Substitutions in a minibinder against a Mut7-C RNAse domain-containing protein

The target is a Mut7-C RNAse domain-containing protein from unclassified Candidatus Omnitrophota.

Target sequence, possibly a single domain: MVKFILTKELGRLARWLRILGFDTYYYTSDNMGTLIIYALRENRVIVTRRKRVDDMKVVVVETNDVRSQIRELVEKLKLKIDESLMFSRCVICNEPLEKVDKEEIRGKVPEYVYISQQEFYRCSSCQRLYWQGSHWGNVKEILKKVLAGNVYS

Starting minibinder sequence: MLTEEEARRRRRAQLREDFELLAEVYPEEELRRVIRILVRATRQFGMSPEDAREQVEVFEEMLEEYRTGKPTASAARRRR

Computed backbone of the complex, before any changes:
Amino acid sequence: MVKFILTKELGRLARWLRILGFDTYYYTSDNMGTLIIYALRENRVIVTRRKRVDDMKVVVVETNDVRSQIRELVEKLKLKIDESLMFSRCVICNEPLEKVDKEEIRGKVPEYVYISQQEFYRCSSCQRLYWQGSHWGNVKEILKKVLAGNVYS
Amino acid sequence: MLTEEEARRRRRAQLREDFELLAEVYPEEELRRVIRILVRATRQFGMSPEDAREQVEVFEEMLEEYRTGKPTASAARRRR
């Protein structure tokens, strides 16, 4: 599965790529030499608004909105979105999420969420809780326009 | 002066840590080739010729240390 490293101006895109299940390193430093080292060391595709570099896997995104940027990645990399991996990764820590028993999270989420949701997930690193519609926003609406004809289930 | 000297020291420490990160995953016989790719790509991202020269200088120093078995610089500057 493709791994990414994103330059600092693409924080929203990094969050969305994590929602889609991609291992995405959000690199916030200005040290481009170190960015390239992480890309080489971990076999990551560089995603940036800067310019393409030779001998590296780089996608230059030209649009400003996340929906268009995801479309650029899908087209340029022939990226396949696996619906079974959506919502499997912490949007903050980039760590895989683990499913938790509903009983363990009683009182840790709003009551209306606890009543209406059956499946909950947790990041083992930061302990943040996730459920459908939590920190992931209105992902389904955005994905509907981006993923027309590009998603397999 | 003191600020410039401190900045240079920190930059060189980071470069030494960068080499160590590459050496963890690339075997010795490939390091020179990978470093060449890194230097070229970094310059294309806009690294100044002066900074690129220092990068090459530090990496060549560390590659020589690696071949002779001398200790390399610590990765202390890349703390979380």

All structures and effects on binding described here come from computation rather than experiment.

D18->S likely makes the binder bind more tightly than the starting design. In helix 1, the aspartate hydrogen-bonds to target T34 and rests against T34 and I37, whereas serine keeps only the contact with target I37. Lost contacts do not explain a gain, but a small, neutral residue may be easier to bury than a carboxylate beside a hydrophobic side chain. This mutant becomes the parent, the design on which further substitutions are made.

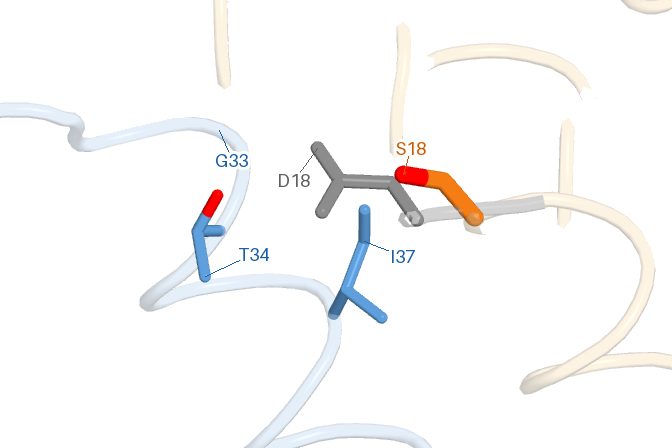
D18->S beside target G33, T34 and I37, with the old side chain gray, the new one orange and target residues blue. Only one of the repeated predictions is pictured each time, with dashes for its possible hydrogen bonds; the text counts only contacts that most of the models share.

With V25->D introduced, predicted affinity falls sharply. The parent's valine, in helix 1, lies against target R41. Aspartate might seem a natural partner for arginine, yet the mutant has no reliable modelled placement on the target. The position may need a nonpolar surface to meet the arginine's hydrocarbon stem, and valine stays.

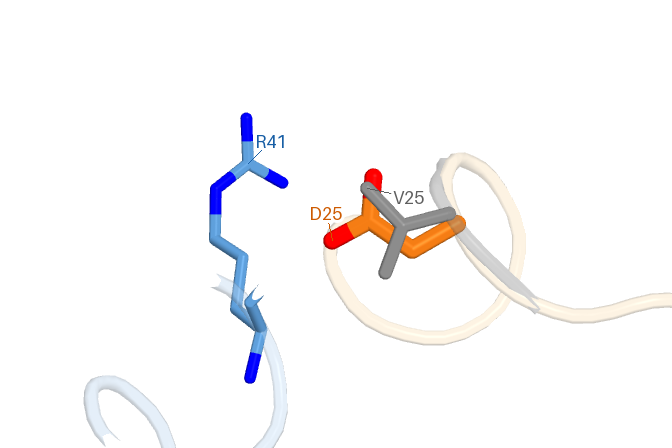
V25->D near target R41, with the mutant laid onto the parent's pose.

Swapping in E24->M is expected to leave a much weaker binder. The glutamate, also in helix 1, forms a salt bridge with target R41 that uncharged methionine cannot make. No dependable bound structure emerges, so the missing charge pair is only a plausible cause. E24 is retained.

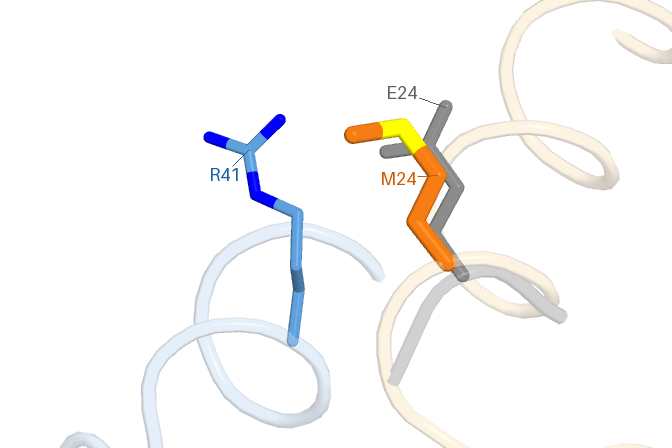
E24->M beside target R41.

R40->K/T42->V likely makes binding much tighter than in the parent. In helix 2, lysine forms salt bridges with both target D54 and D55, where arginine bridged only to D55. Valine grazes target G33 and I36, where threonine leaned on I36. Binder R11 and Q14 also gain hydrogen bonds to target N31, and binder L15 meets target G33. Better charge pairing and a less polar residue at position 42 may both help, but their effects cannot be separated. Both pass into the new parent.

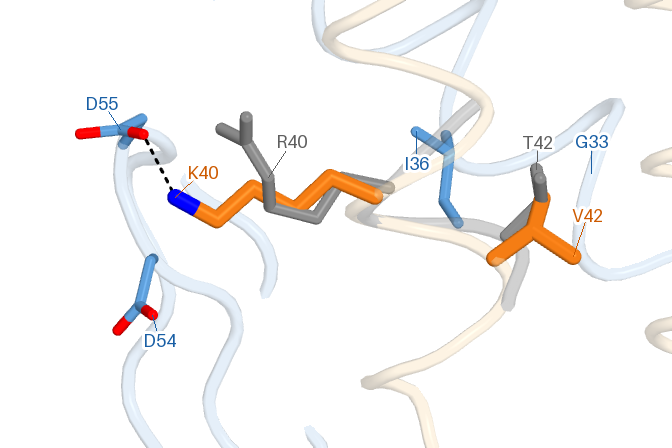
R40->K/T42->V with target G33, I36, D54 and D55.

With L15->F/L38->R introduced, computed affinity drops steeply. In the parent, L15 of helix 1 covers target G33, and L38 of helix 2 sits against target I37 and L40. The mutant cannot be placed with confidence. A ring may crowd the first site, or a charge may be poorly tolerated at the hydrophobic second one. Both leucines stay.

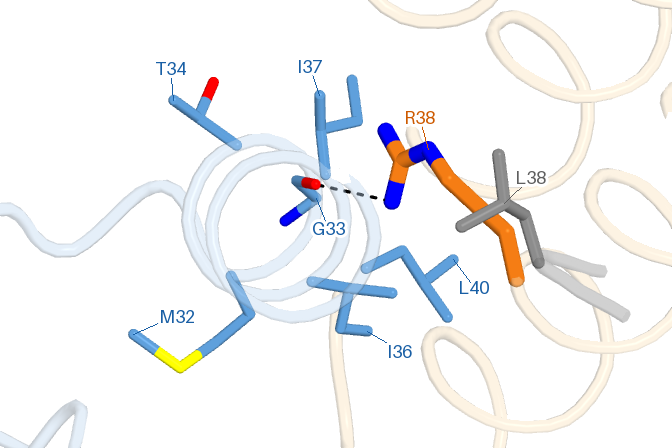
L38->R with target residues including I36, I37 and L40.

Swapping in S18->Y/Q55->H is predicted to weaken the binder greatly. In the current parent, S18 hydrogen-bonds to target T34 and nestles against T34 and I37; tyrosine keeps the bond but loses the close fit to T34. Binder Q55, in helix 3, hydrogen-bonds to target N31 and the backbone of G33, while histidine makes no lasting contact. Either the lost bonds or the added bulk could be responsible, and neither substitution is kept.

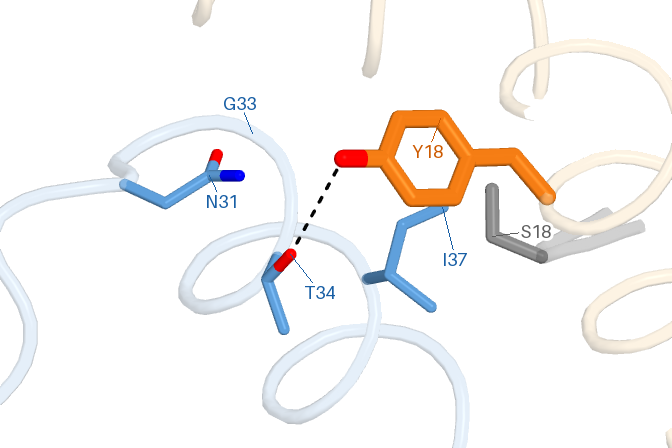
S18->Y near target N31, G33, T34 and I37, with the parent laid onto the mutant's pose.

L15->A likely makes for a far looser binder. Alanine does not reach target G33 as leucine does, and along the same helix the hydrogen bonds from binder R11 to target N31 and from binder S18 to target T34 disappear. Leucine, which remains, seems to help seat this stretch of helix 1.

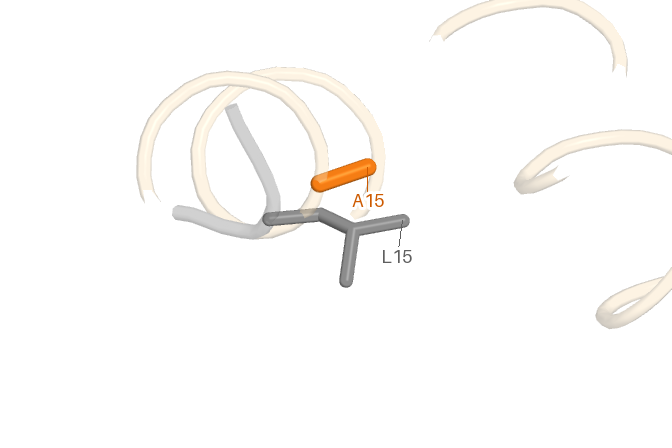
L15->A, with the parent laid onto the mutant's pose and no target residue near enough to draw.

With Y26->F introduced, modelled affinity falls a long way. The tyrosine, in the loop after helix 1, only brushes target L40, whereas phenylalanine settles against it. The contacts do not explain the loss, although it suggests a role for the hydroxyl group. The parent is unchanged.

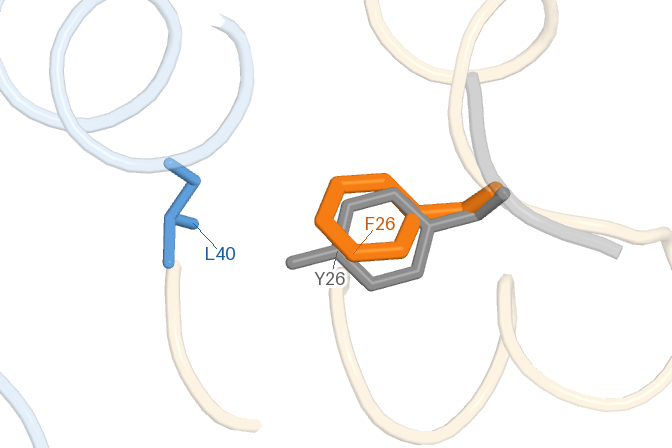
Y26->F beside target L40.

Swapping in F45->L is expected to give a much weaker binder. From helix 2, phenylalanine reaches into a largely hydrophobic pocket formed by target M32, L35, I36, I46, T48, R50 and V53. Leucine touches only M32, I36 and V53 of these. Hydrophobicity alone appears insufficient without the reach of the ring, so F45 stays.

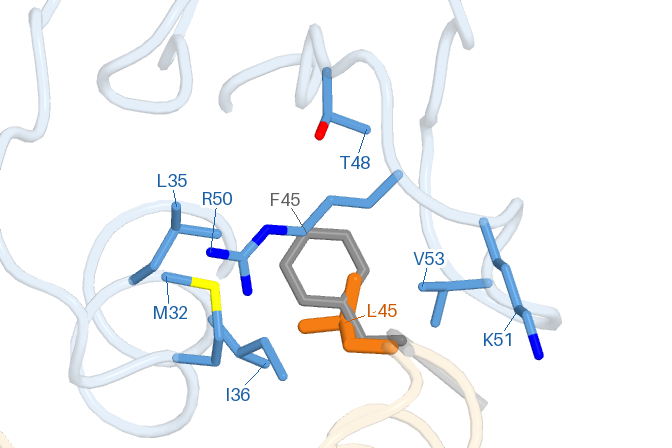
F45->L among target M32, L35, I36, T48, R50, K51 and V53.

F19->Y/A41->S likely loosens binding a great deal. Binder F19, in helix 1, skims target I37, and binder A41, in helix 2, rests on target I36. Each substitution adds a hydroxyl near a hydrophobic side chain, where it may lose water without finding a partner. The mutant has no trustworthy bound model, and the loss cannot be assigned to either change alone. Both are dropped.

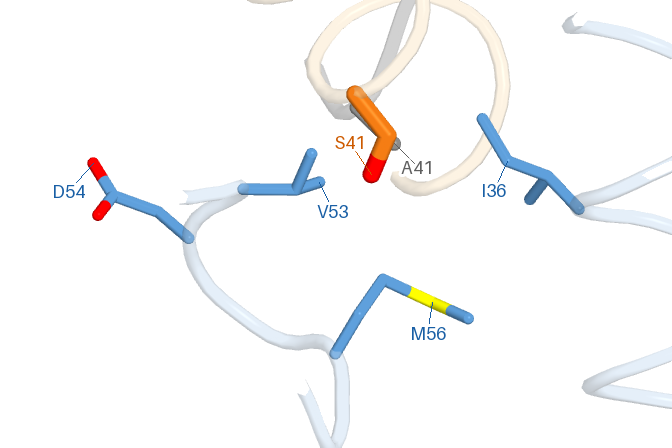
A41->S with target I36, V53, D54 and M56.

With Y26->Q/F59->A introduced, predicted affinity falls. Glutamine gives up the loop's light touch on target L40, and alanine removes the helix 3 ring that lies against target I37. Helix 1 also loses contacts with target N31 and G33, though binder S18 gains a hydrogen bond to target R41. Reduced hydrophobic cover is a possible cause, but neither substitution is tested alone. The parent stands.

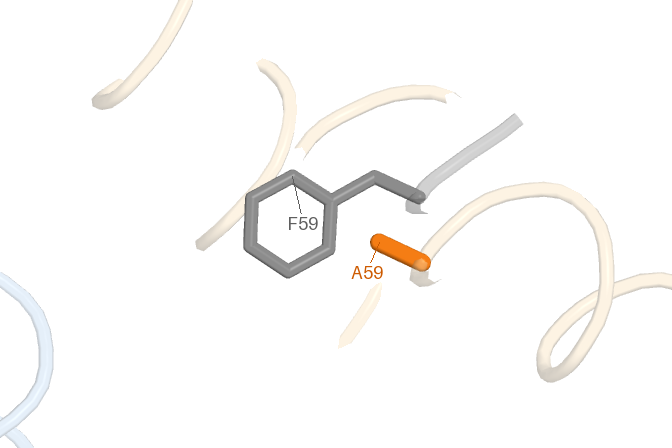
F59->A, with the parent laid onto the mutant's pose and no target residue near enough to draw.

Swapping in Y26->W is predicted to leave the binder far weaker. Tryptophan makes fuller contact with target L40 than tyrosine does, but binder L22 loses that same residue, binder E24 loses its salt bridge to target R41, and binder F45 parts from target I36. The larger ring may disturb the surrounding fit, and tyrosine is kept.

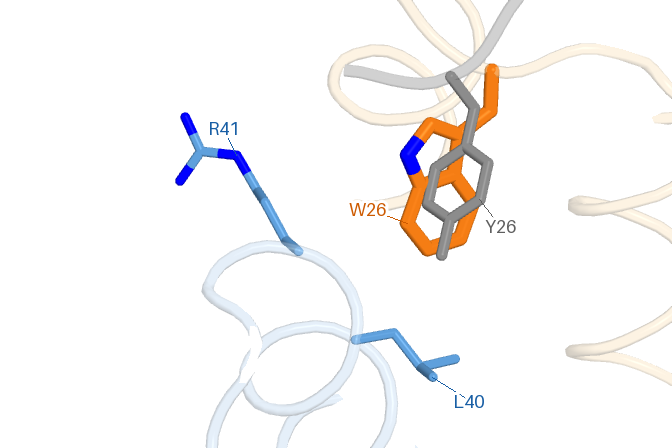
Y26->W beside target L40 and R41.

F45->Y likely makes the binder looser than the parent. Tyrosine adds a hydrogen bond to the backbone of target K51 but loses phenylalanine's contacts with target L35, I46 and T48. The hydroxyl may draw the ring toward a polar partner and away from the part of the pocket that leucine also fails to fill. F45 is retained.

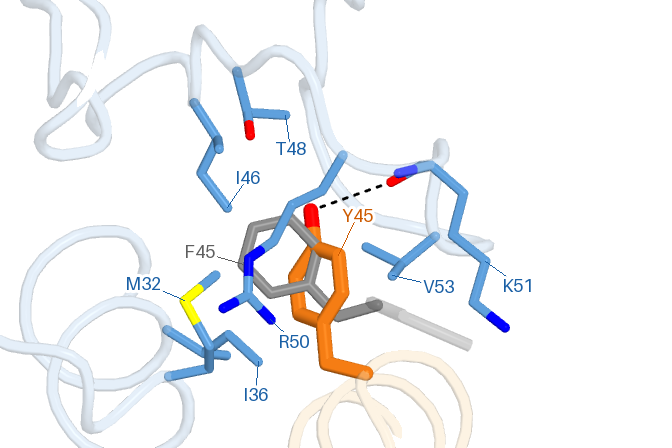
F45->Y among target M32, I36, I46, T48, R50, K51 and V53.

With L15->N/Q55->W introduced, computed affinity drops sharply. The parent's L15 lies over target G33, and its Q55 hydrogen-bonds to target N31 and the G33 backbone. Asparagine is more polar than leucine, and bulky tryptophan lacks glutamine's amide, so either could spoil the fit to this patch. No reliable complex is available to show how, and the pair is discarded.

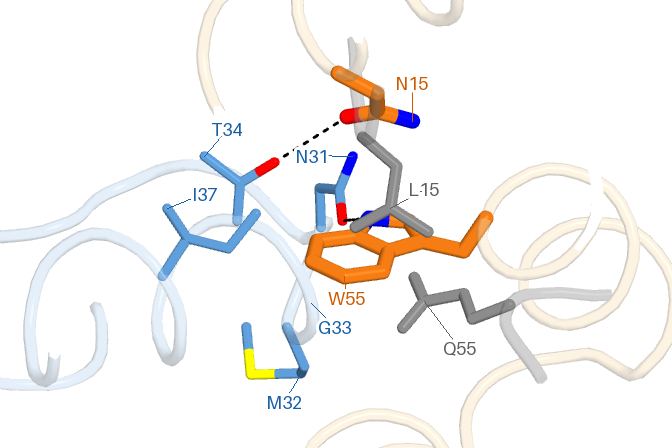
L15->N/Q55->W with target N31, M32, G33, T34 and I37.

Swapping in I37->F is expected to yield a stronger binder. The binder's isoleucine, in helix 2, makes only glancing contact with target L40 and M56. Phenylalanine lies firmly against both and against target D55, although binder L38 loses touch with target L40. The ring probably fills space that the shorter side chain leaves open. This mutant becomes the parent.

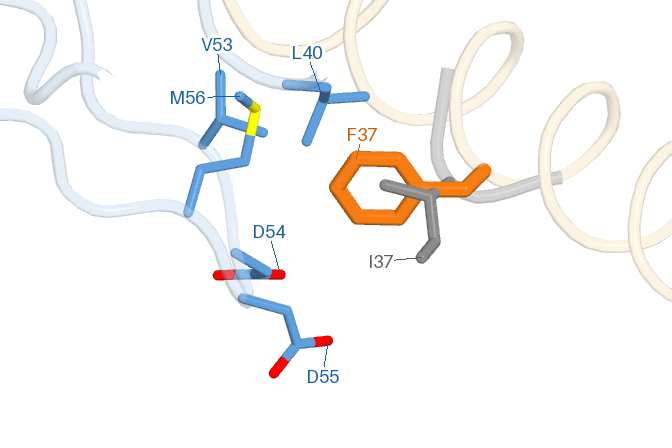
Binder I37->F with target L40, V53, D54, D55 and M56.

F19->D likely makes binding much looser. Phenylalanine only grazes target I37, and aspartate has no persistent target contact. Neighbouring contacts shift, with binder L15 moving from target G33 to N31 and binder S18 losing its close fit to target T34. The ring may support the position of helix 1 in a way that a short, charged side chain cannot. F19 stays.

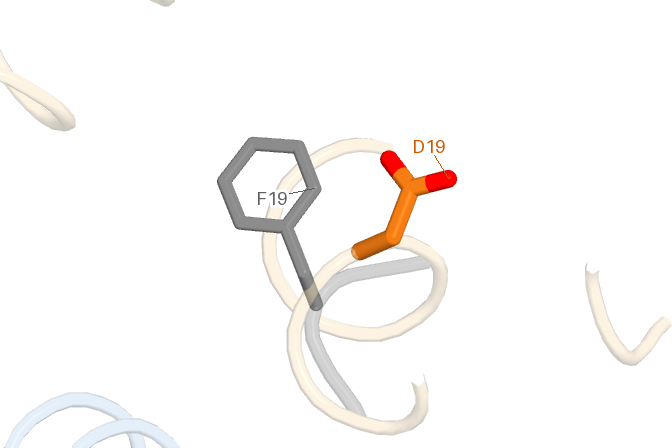
F19->D, with the parent laid onto the mutant's pose and no target residue near enough to draw.

With F45->L introduced into the parent that now carries F37, predicted affinity again falls steeply. Leucine once more reaches only target M32, I36 and V53. Binder K40 also loses its salt bridge to target D55, and binder G46 its backbone hydrogen bond to target R50. The added ring at position 37 apparently cannot make up for an underfilled pocket, and the substitution is rejected.

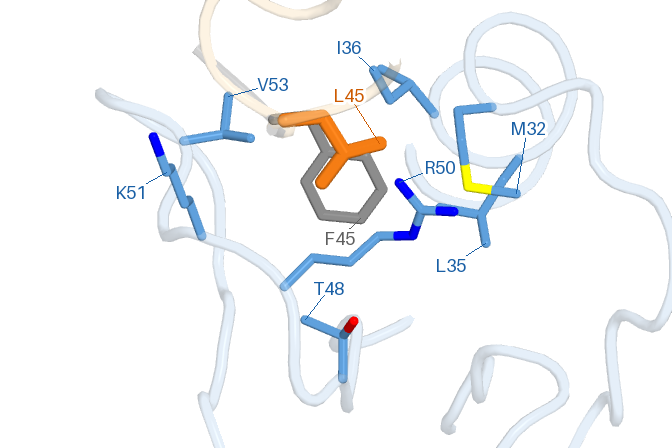
F45->L in the F37 parent, among target M32, L35, I36, T48, R50, K51 and V53.

Swapping in Q44->K is expected to leave a far weaker binder. The glutamine, in helix 2, lies along target V53 and D54 and hydrogen-bonds to both the backbone and the side chain of D54. Lysine would complement that residue's charge, yet the mutant finds no convincing bound arrangement. The amide's ability to both donate and accept hydrogen bonds may matter more than charge, and Q44 is kept.

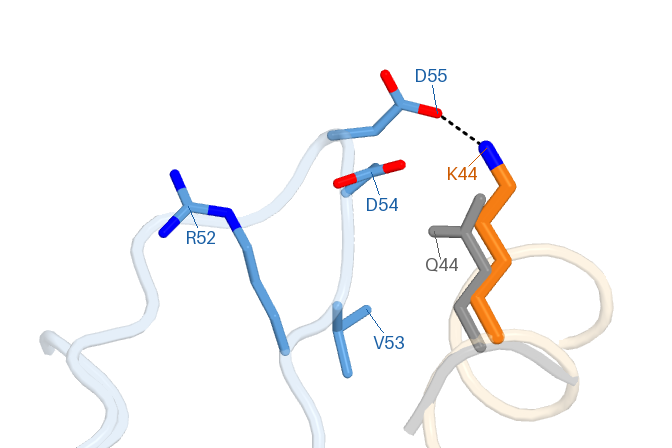
Q44->K beside target R52, V53, D54 and D55.

The best design overall carries D18->S/I37->F/R40->K/T42->V. Its interface is modelled with confidence, and it is predicted to bind much more tightly than the starting design.

Final sequence: MLTEEEARRRRRAQLRESFELLAEVYPEEELRRVIRFLVKAVRQFGMSPEDAREQVEVFEEMLEEYRTGKPTASAARRRR

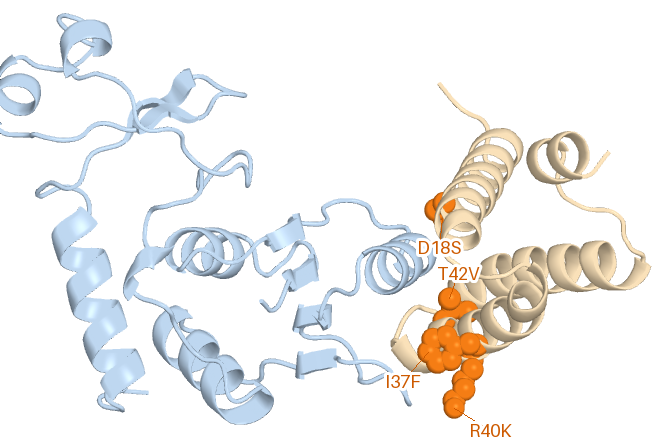
The final complex, with the target pale blue, the binder pale orange and the side chains that differ from the start as orange spheres.

The predictions favor a binder that covers the target's hydrophobic surface with closely fitted side chains. Phenylalanine at binder position 45 fills the pocket around target M32, L35, I36 and I46 more fully than leucine or tyrosine, and phenylalanine at position 37 spans target L40 and M56. Binder L15 covers target G33, binder A41 meets target I36, and binder L22, L38 and F59 gather around target I37, though of these only L15 is tested alone.

Around that surface, the predictions favor specific polar partners: binder E24 for target R41, Q44 for target D54, and a small, neutral S18 beside target T34. Binder Q55, facing target N31 and G33, and the combination of K40, facing target D55, with V42 are supported only by paired substitutions. Binder F19, V25 and Y26 are best preserved despite their modest contacts. The changes to avoid are placing charge at nonpolar positions, shortening L15 or F45, exchanging Y26 for another aromatic residue, and giving up a fitted contact merely because an opposite charge lies nearby.